The target was a HAD-superfamily hydrolase from Bacillota.

Target sequence: MIKKVALFDFDNTVASGNTITRLLQYDIRKHPWHCIFLIQMAFYYGLYLIHLSSFEKAKSALLFPVRYMSDQEFEDFYHQHVEIYYYPQVVAEMQSKKDEGYVVILCTASSEVYMKYNQLPIDQLIGTRTRRIGNHETSEIIGKNCKGKEKINRIKEYLKNQDIEIDYENSYGYSDSNDDIPMLSLVKHKKRVLLKTGEMIEFKE

Starting binder sequence: FLHALLNPDDKLPRLFRQYSDAYYRLERARKRRRASGSSSSELEEEEDEYAAKVESLQKKIAKREEKSESDLSFFDPF

This is the structural model for those sequences.
């Protein structure tokens, strides 16, 4: 079934800032000694740069705070340290698309473990996933970081499972960054969100 | 970047709260003016007041974010 789709990035698009820096600030304020884990991240990032390890290994090391948080803390973190930075004009645009019958997809490199507590008017969240063992969230990324071309794979997988084909000519995509050019290629109407204001203009490379 | 991680801007959340409130009030004022079909000076003044407040708060937010932006850009790829 052909449907109108509205694709949104999250970081610096729906909300100001990058959730991973918000998460690091949150955890390190509570546990200053956790800064030691940044050394582990630097090690794996170095290995990634010389092609001996994956980017996901470095990001898994950077996500150390999730190993020390309960589900209640993920919810509190989202509401107290992420949600407060929403750009209201982007949230309003998202609501408008939802009200007009668009399939609204939030597609982000940010981790689903805390992003799932958003109360945004979306039909689907697609984000980076980490492995959970029982009630314990590890920082091990499952699959690939949800960024760049991987967003295409993840969005197409979801839409196929829903029996949805994109109405290219009437669909929209929103991002602040050229990293999302792959995701934006799925839709005709491409909007850039300006970092410091949340204003939306035509997306040009 | 360690300094930026240890010293988040604690005033930024309040500015965003004020900005969001002003934005939604501006949108309501625009809806009321559009729906009225009249040239009410009271509705025009209300819209202008909230538009000025939104612009002022945008500038304050942009200025504070500019100060910290480069210190945290290392994390942009993640």
């Amino acid at each position: 079934m052909i449907k109108k789709v509205a694709l949104f990035d999250f970081d610096n698009t729906v909300a100001s800032g990058n959730t991973i820096t918000r998460l690091l600030q949150y955890d390190i304020r509570k546990h200053p000694w956790h800064c030691i884990f940044l050394i582990q991240m630097a090690f794996y990032y170095g290995l990634y740069l010389i092609h001996l390890s994956s980017f996901e290994k470095a990001k898994s090391a950077l996500l150390f705070p999730v190993r020390y948080m309960s589900d209640q803390e993920f919810e509190d973190f989202y509401h107290q340290h992420v949600e407060i930075y929403y750009y209201p004009q982007v949230v309003a645009e998202m609501q408008s698309k939802k009200d007009e019958g668009y399939v609204v997809i939030l597609c982000t490199a940010s981790s689903e473990v805390y992003m799932k507590y958003n109360q945004l008017p979306i039909d689907q969240l697609i984000g980076t996933r980490t492995r959970r063992i029982g009630n314990h969230e590890t920082s091990e990324i499952i699959g690939k970081n949800c960024k760049g071309k991987e967003k295409i794979n993840r969005i197409k997988e979801y839409l196929k499972n829903q029996d949805i084909e994109i109405d290219y000519e009437n669909s929209y995509g929103y991002s602040d960054s050229n990293d999302d050019i792959p995701m934006l290629s799925l839709v005709k109407h491409k909007k850039r969100v300006l970092l410091k204001t949340g204003e939306m203009i035509e997306f040009k490379e | 970047f360690l300094h930026a991680l240890l010293n988040p801007d604690d005033k930024l959340p309040r500015l965003f709260r004020q900005y969001s409130d002003a934005y939604y009030r501006l949108e309501r004022a625009r809806k009321r003016r559009r729906a009225s079909g009249s040239s009410s000076s009271e509705l025009e003044e209300e819209e202008d007041e909230y538009a000025a407040k939104v612009e002022s708060l945008q500038k304050k937010i942009a200025k504070r974010e500019e100060k910290s932006e480069s210190d945290l850009s290392f994390f942009d790829p993640f």

All structures and effects described here were predicted, and none was measured.

## Design 1: Tyr23→Trp

When Tyr23→Trp was modeled in the binder's second helix, the complex was stabilized. Tyrosine had packed against target Pro88 and Gln89; tryptophan kept both contacts and also reached Ala92. The larger ring probably buried more of this helical surface. The substitution was carried forward, and this design became the running best.

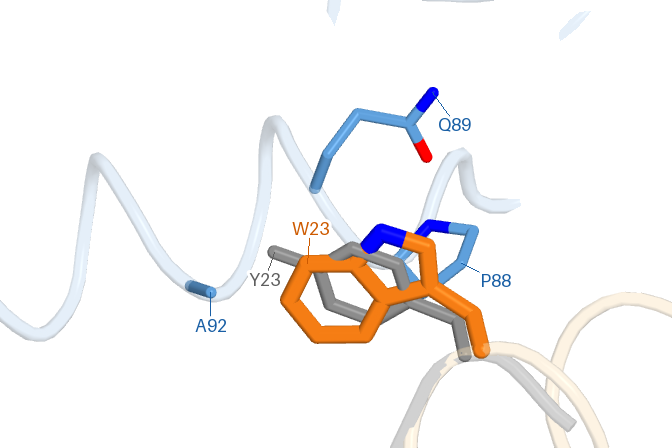
Tyr23→Trp beside target Pro88, Gln89 and Ala92, with the old side chain gray, the new one orange and target residues blue. Each close-up shows one of several predicted models, with close polar atoms joined by dashes; the text follows the consensus of the predictions, so the two can differ.

## Design 2: Glu66→Thr

With Glu66→Thr in its third helix, the binder was predicted to grip the target about as tightly as the running best did. A salt bridge to target Lys196 became a hydrogen bond, and binder Pro77 lost its backbone hydrogen bond to target Lys147. The charge pair appeared dispensable, and Glu66 was kept.

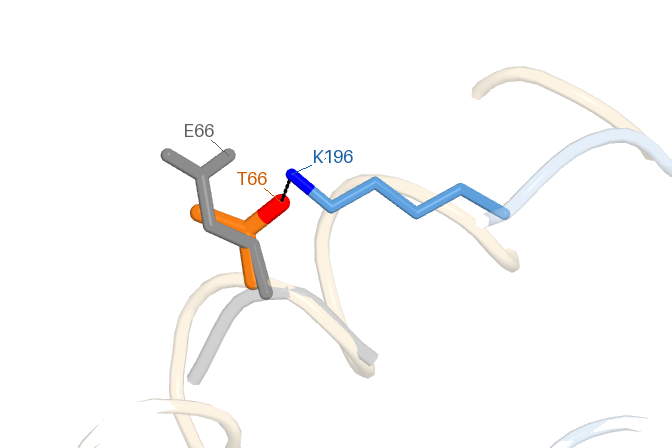
Glu66→Thr with target Lys196.

## Design 3: Gln58→Ser

The predicted outcome of Gln58→Ser, in the third helix, was essentially no change in target engagement. Glutamine had only grazed target Gln89, Lys196, Thr197 and Glu199, and serine still brushed Lys196 and Thr197. Shortening so peripheral a side chain probably sacrificed little. The running best stood.

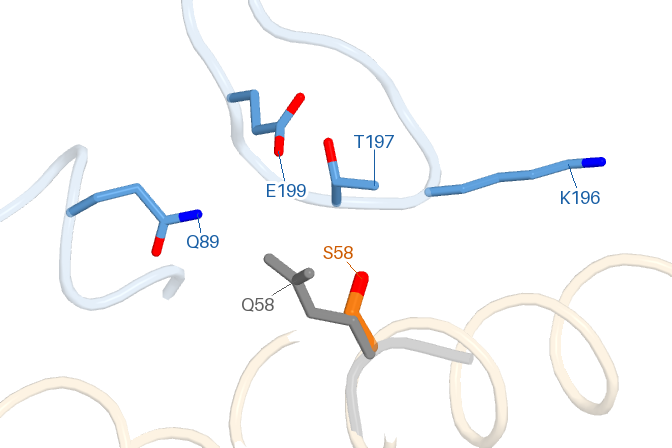
Gln58→Ser with target Gln89, Lys196, Thr197 and Glu199.

## Design 4: Glu65→Tyr

For Glu65→Tyr, in the third helix, the model indicated impaired binding. Tyrosine preserved the hydrogen bond to target Ser16, packed against that residue and added a hydrogen bond to target Arg22. However, binder Phe74 and Phe75 lost contact with target Tyr45 and Thr21, respectively. Accommodating the bulky ring may have unsettled packing farther along the helix. Glu65 was retained.

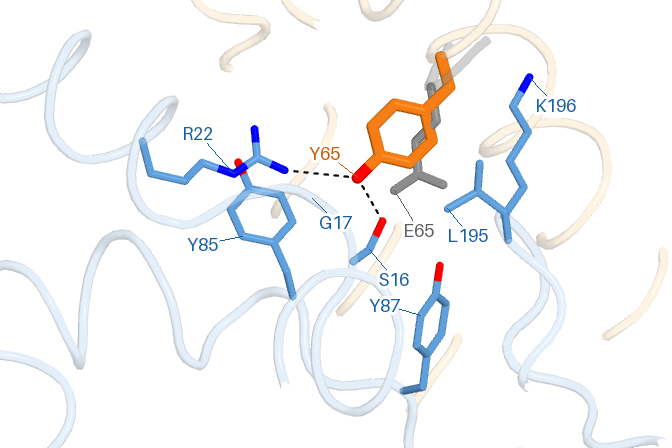
Glu65→Tyr with nearby target residues, including Ser16, Arg22 and Tyr87.

## Design 5: Ser20→Ala

Adding Ser20→Ala to the second helix was predicted to make little difference to binding. Both side chains rested against target Pro88, suggesting that this contact did not need the serine hydroxyl. The substitution was not adopted.

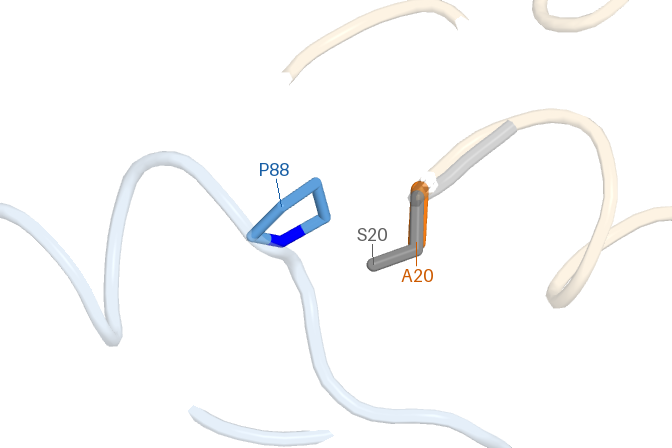
Ser20→Ala with target Pro88.

## Design 6: Phe75→Tyr

When Phe75→Tyr was modeled near the end of the third helix, the complex was largely unaffected. Either ring packed against target Thr21, Leu24 and Leu62, and the backbone hydrogen bond to target Asn18 persisted. The added hydroxyl appeared to be tolerated but found no partner. Phe75 stayed.

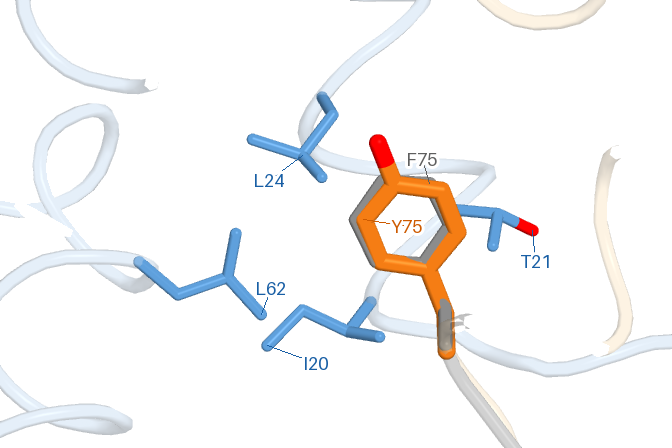
Phe75→Tyr with target Ile20, Thr21, Leu24 and Leu62.

## Design 7: Phe78→Glu

Once Phe78→Glu was made at the C-terminus, the binder was expected to hold the target more loosely than the running best did. Phenylalanine had nestled among target Tyr45, Phe55, Ala58, Lys59 and Leu62, with a backbone hydrogen bond to Lys59. Glutamate gave up all of this and only skimmed target Lys147 and Asp179, while binder Phe75 lost its contacts with target Asn18 and Thr21. The largely nonpolar pocket probably disfavored a carboxylate. The substitution was discarded.

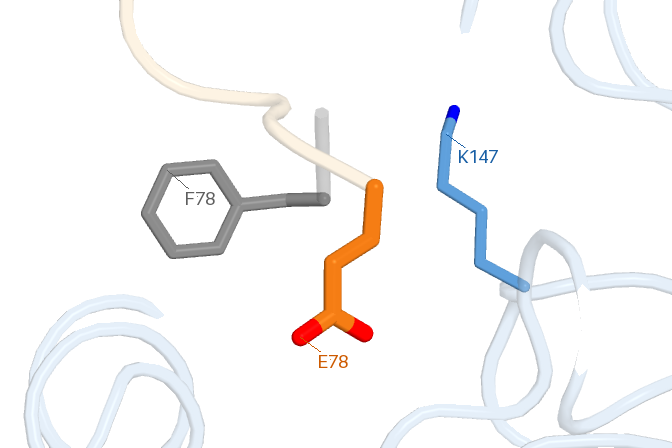
Phe78→Glu with target Lys147, the old binder overlaid on the new pose.

## Design 8: Glu69→Asp

Glu69→Asp, in the third helix, left predicted engagement of the target about the same. Glutamate had made a glancing contact with target Leu195, and aspartate made a similarly marginal one with target Lys196. Neither acid appeared to contribute much, and the running best was unchanged.

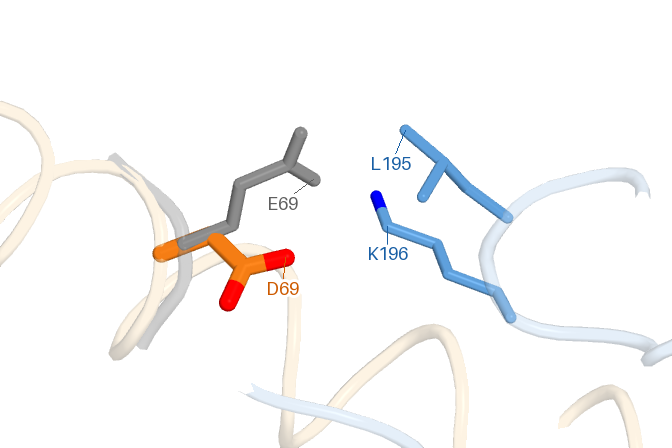
Glu69→Asp with target Leu195 and Lys196.

## Design 9: Gln58→Asn

The model reported essentially unaltered binding for Gln58→Asn. The shorter amide packed against target Thr197 in place of glutamine's faint contacts, while binder Ala62 lost its packing on target Lys196. Together with the serine variant, this suggested a position tolerant of different polar side chains. Gln58 remained.

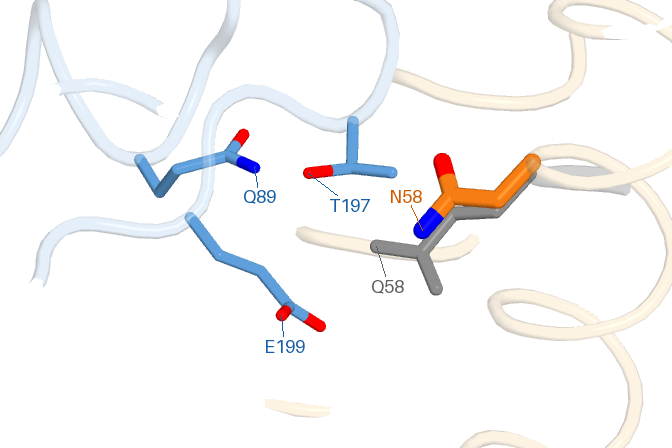
Gln58→Asn with target Gln89, Thr197 and Glu199.

## Design 10: Phe78→Leu

Introducing Phe78→Leu was predicted to weaken binding. Leucine kept the packing on target Phe55 and Leu62 and the backbone hydrogen bond to Lys59, but no longer packed against Tyr45, Ala58 or Lys59. New contacts from binder Leu5 and Leu6 to target Ile28 did not compensate. Considered alongside glutamate, leucine implied that the pocket favored a large ring as well as nonpolar character. Phe78 was kept.

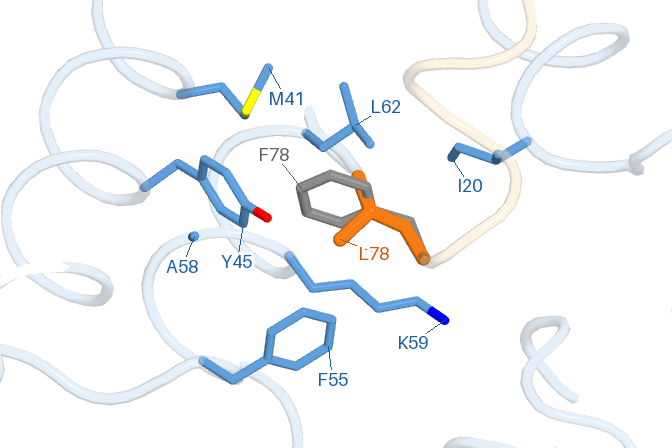
Phe78→Leu with surrounding target residues, including Tyr45, Phe55, Ala58, Lys59 and Leu62.

## Design 11: Leu12→Asn

When Leu12→Asn was modeled in the second helix, the complex was strongly destabilized. Leucine had packed against target Tyr85, which asparagine scarcely reached, and the salt bridge from binder Asp10 to target Arg29 also disappeared. The short polar amide was probably a poor partner for the aromatic ring, and the leucine may also have helped position the preceding loop. Leu12 was retained.

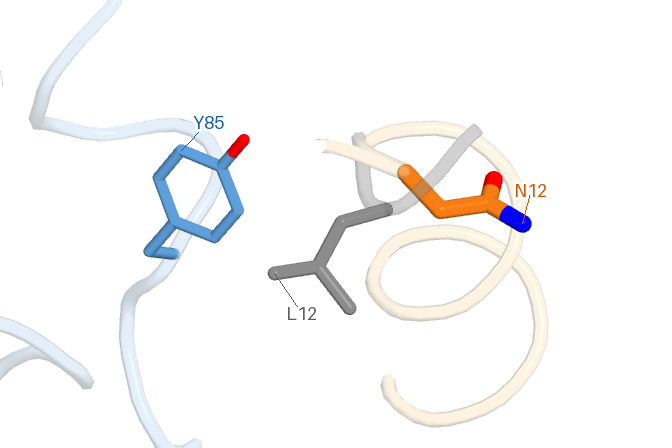
Leu12→Asn with target Tyr85.

## Design 12: Pro77→Leu

With Pro77→Leu in its C-terminal loop, the binder was predicted to grip about as tightly as the running best did. The backbone hydrogen bond to target Lys147 survived, but packing on target Phe55 did not, and binder Phe75 lost contact with target Thr21. New hydrogen bonds, from binder Asp76 to target Asn18 and from the binder's Phe78 backbone to target Asn145, may have offset these losses. Pro77 stayed.

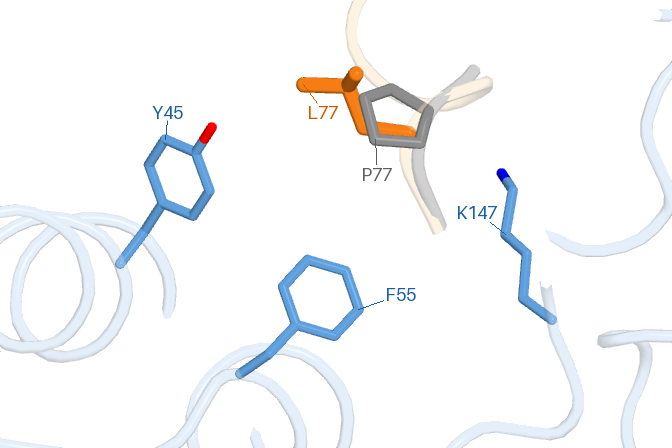
Pro77→Leu with target Tyr45, Phe55 and Lys147.

## Design 13: Leu5→Glu

The predicted outcome of Leu5→Glu, in the first helix, was a loss of target engagement. Packing on target Leu24 gave way to packing and hydrogen bonding with target Thr21, plus a backbone hydrogen bond to target Gln25. Binder Ala4, Asp10 and Phe74 lost their respective contacts with target Gln25, Arg29 and Tyr45. The new polar interactions apparently could not make up for the lost leucine pairing and these accompanying shifts. The substitution was dropped.

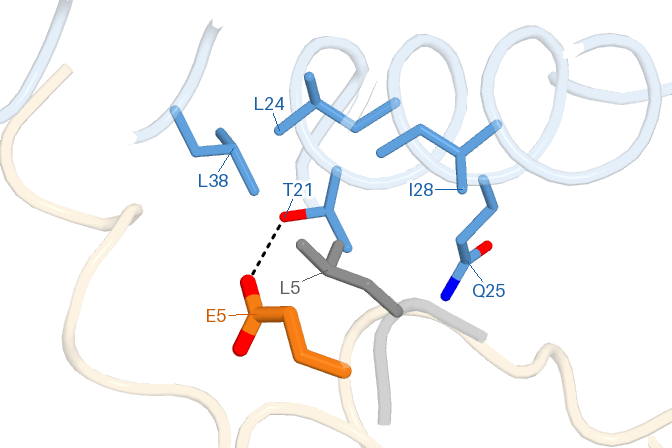
Leu5→Glu with target Thr21, Leu24, Gln25, Ile28 and Leu38.

## Design 14: Trp23→Phe

For Trp23→Phe, the model returned impaired binding. Phenylalanine touched the same target residues as tryptophan (Pro88, Gln89 and Ala92), so the contacts alone did not explain the result. Reaching Ala92 was evidently insufficient, and the broader indole may have covered the patch more fully. Trp23 was kept.

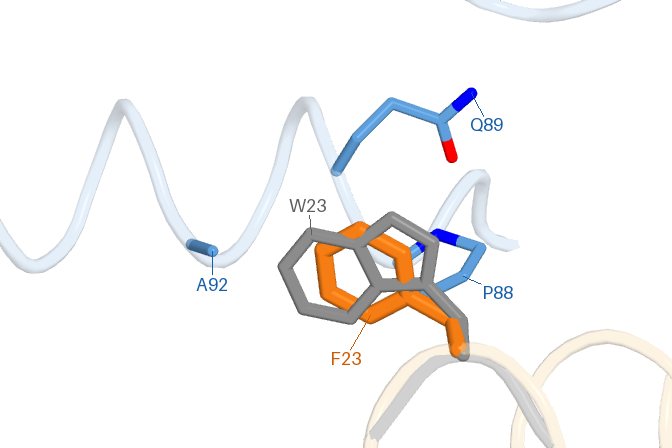
Trp23→Phe with target Pro88, Gln89 and Ala92.

## Design 15: Tyr24→Trp

Adding Tyr24→Trp to the second helix was expected to leave binding much the same. Tryptophan maintained the packing on target Pro88 and extended to Ala92. Binder Trp23 already contacted that alanine, which may explain why a second large ring added little. Tyr24 remained.

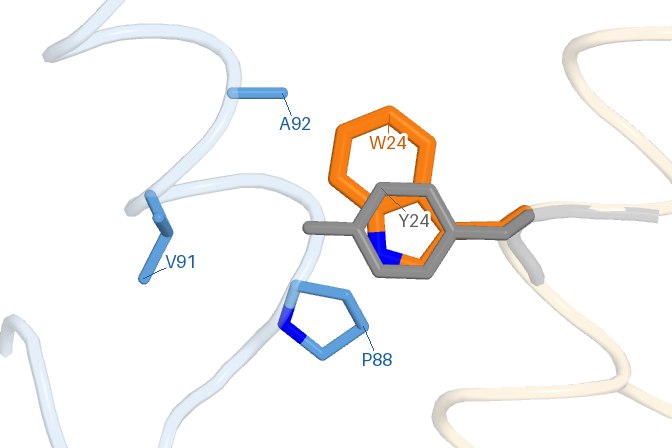
Tyr24→Trp with target Pro88, Val91 and Ala92.

## Design 16: Trp23→Val

Modeling Trp23→Val destabilized the complex severely. Valine reached only target Pro88, giving up Gln89 and Ala92, and binder Tyr24 lost its own contact with Pro88. Tryptophan had now outperformed both smaller aromatics, and valine had fallen far behind it, consistent with a need for broad coverage at this site. Trp23 was again retained.

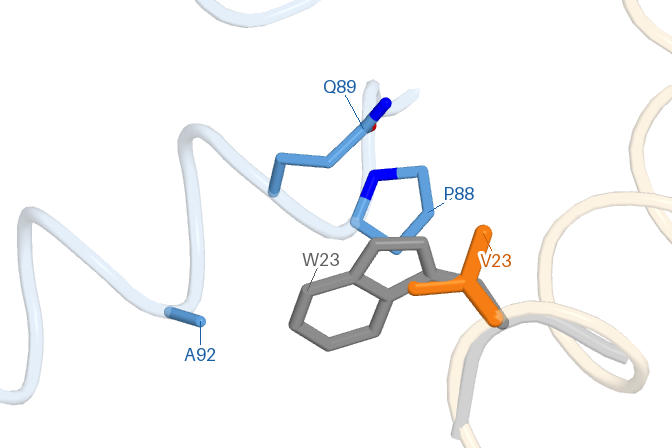
Trp23→Val with target Pro88, Gln89 and Ala92.

## Design 17: Asp76→Arg

Once Asp76→Arg was made at the end of the third helix, the binder was predicted to grip the target more tightly than the running best did. The residue's own contact, a backbone hydrogen bond to target Lys147, was unchanged. Elsewhere, binder Gln58 packed against target Thr197 and hydrogen-bonded to its backbone, replacing binder Tyr19 in that bond, and binder Glu65 gained a hydrogen bond to target Tyr87. No new arginine contact explained the gain, which may have arisen from a small repositioning of the helix or from the altered charge. This design became the running best.

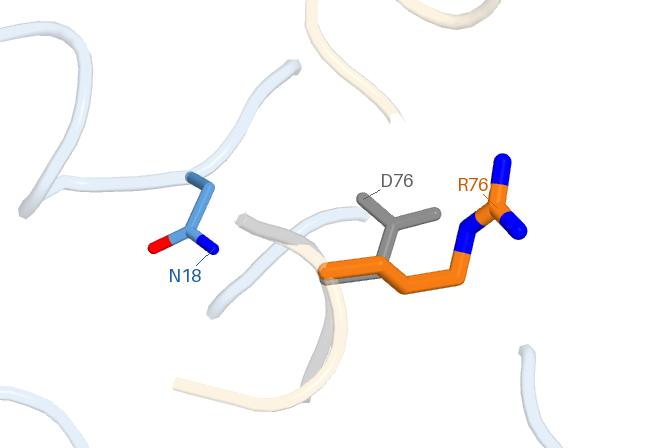
Asp76→Arg with target Asn18.

## Design 18: Ser20→Gln

Ser20→Gln produced no appreciable change in predicted target engagement. Glutamine kept the packing on target Pro88 and added hydrogen bonds to the backbone of target Ile84 and Tyr86. These may only have replaced bonds to water, and the alanine variant had likewise suggested a permissive position. The substitution was not carried forward.

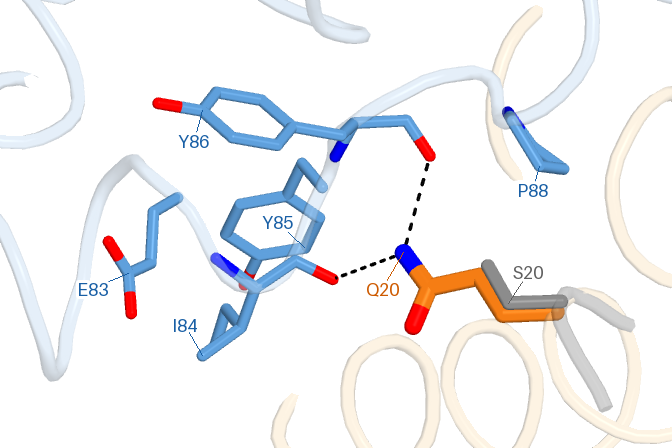
Ser20→Gln with target Glu83, Ile84, Tyr85, Tyr86 and Pro88.

## Final design

Design 17, carrying Tyr23→Trp and Asp76→Arg, was the best overall. It was predicted to bind better than the starting design, and its interface was modeled with confidence.

Final binder sequence: FLHALLNPDDKLPRLFRQYSDAWYRLERARKRRRASGSSSSELEEEEDEYAAKVESLQKKIAKREEKSESDLSFFRPF

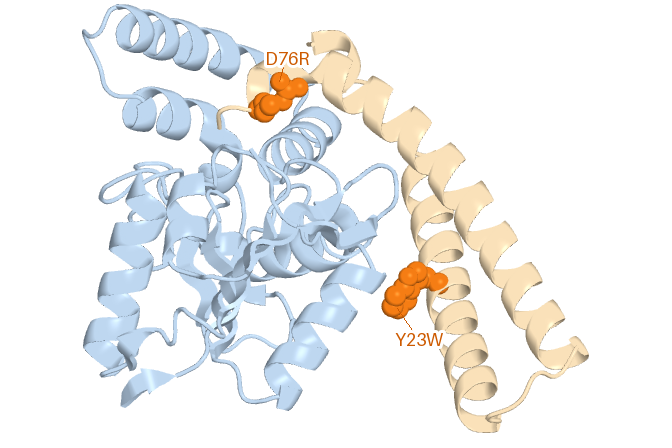
The final complex, with the target pale blue, the binder pale orange and the side chains that differ from the start shown as orange spheres.

## What the predictions favored

The predictions favored well-fitted nonpolar side chains at four binder positions: tryptophan at 23 across target Pro88, Gln89 and Ala92; leucine at 12 against target Tyr85; leucine at 5 against target Leu24; and phenylalanine at 78 in the pocket lined by target Tyr45, Phe55, Ala58, Lys59 and Leu62. Binder Phe16, Tyr19 and Phe74 also packed on the target but were never varied.

Among polar residues, arginine was preferred to aspartate at binder position 76, for reasons that remained uncertain, and glutamate to tyrosine at 65, beside target Ser16. Position 75 accepted either phenylalanine or tyrosine, and positions 20, 24, 58, 66, 69 and 77 tolerated the substitutions tried without benefiting from them.

The predictions argued against shrinking the rings at binder positions 23 and 78, and against polar or charged replacements at 5, 12 and 78, with Leu12→Asn and Trp23→Val the most costly changes. Extra hydrogen bonds did not reliably improve predicted binding, and were a poor trade when nonpolar packing was given up to make them.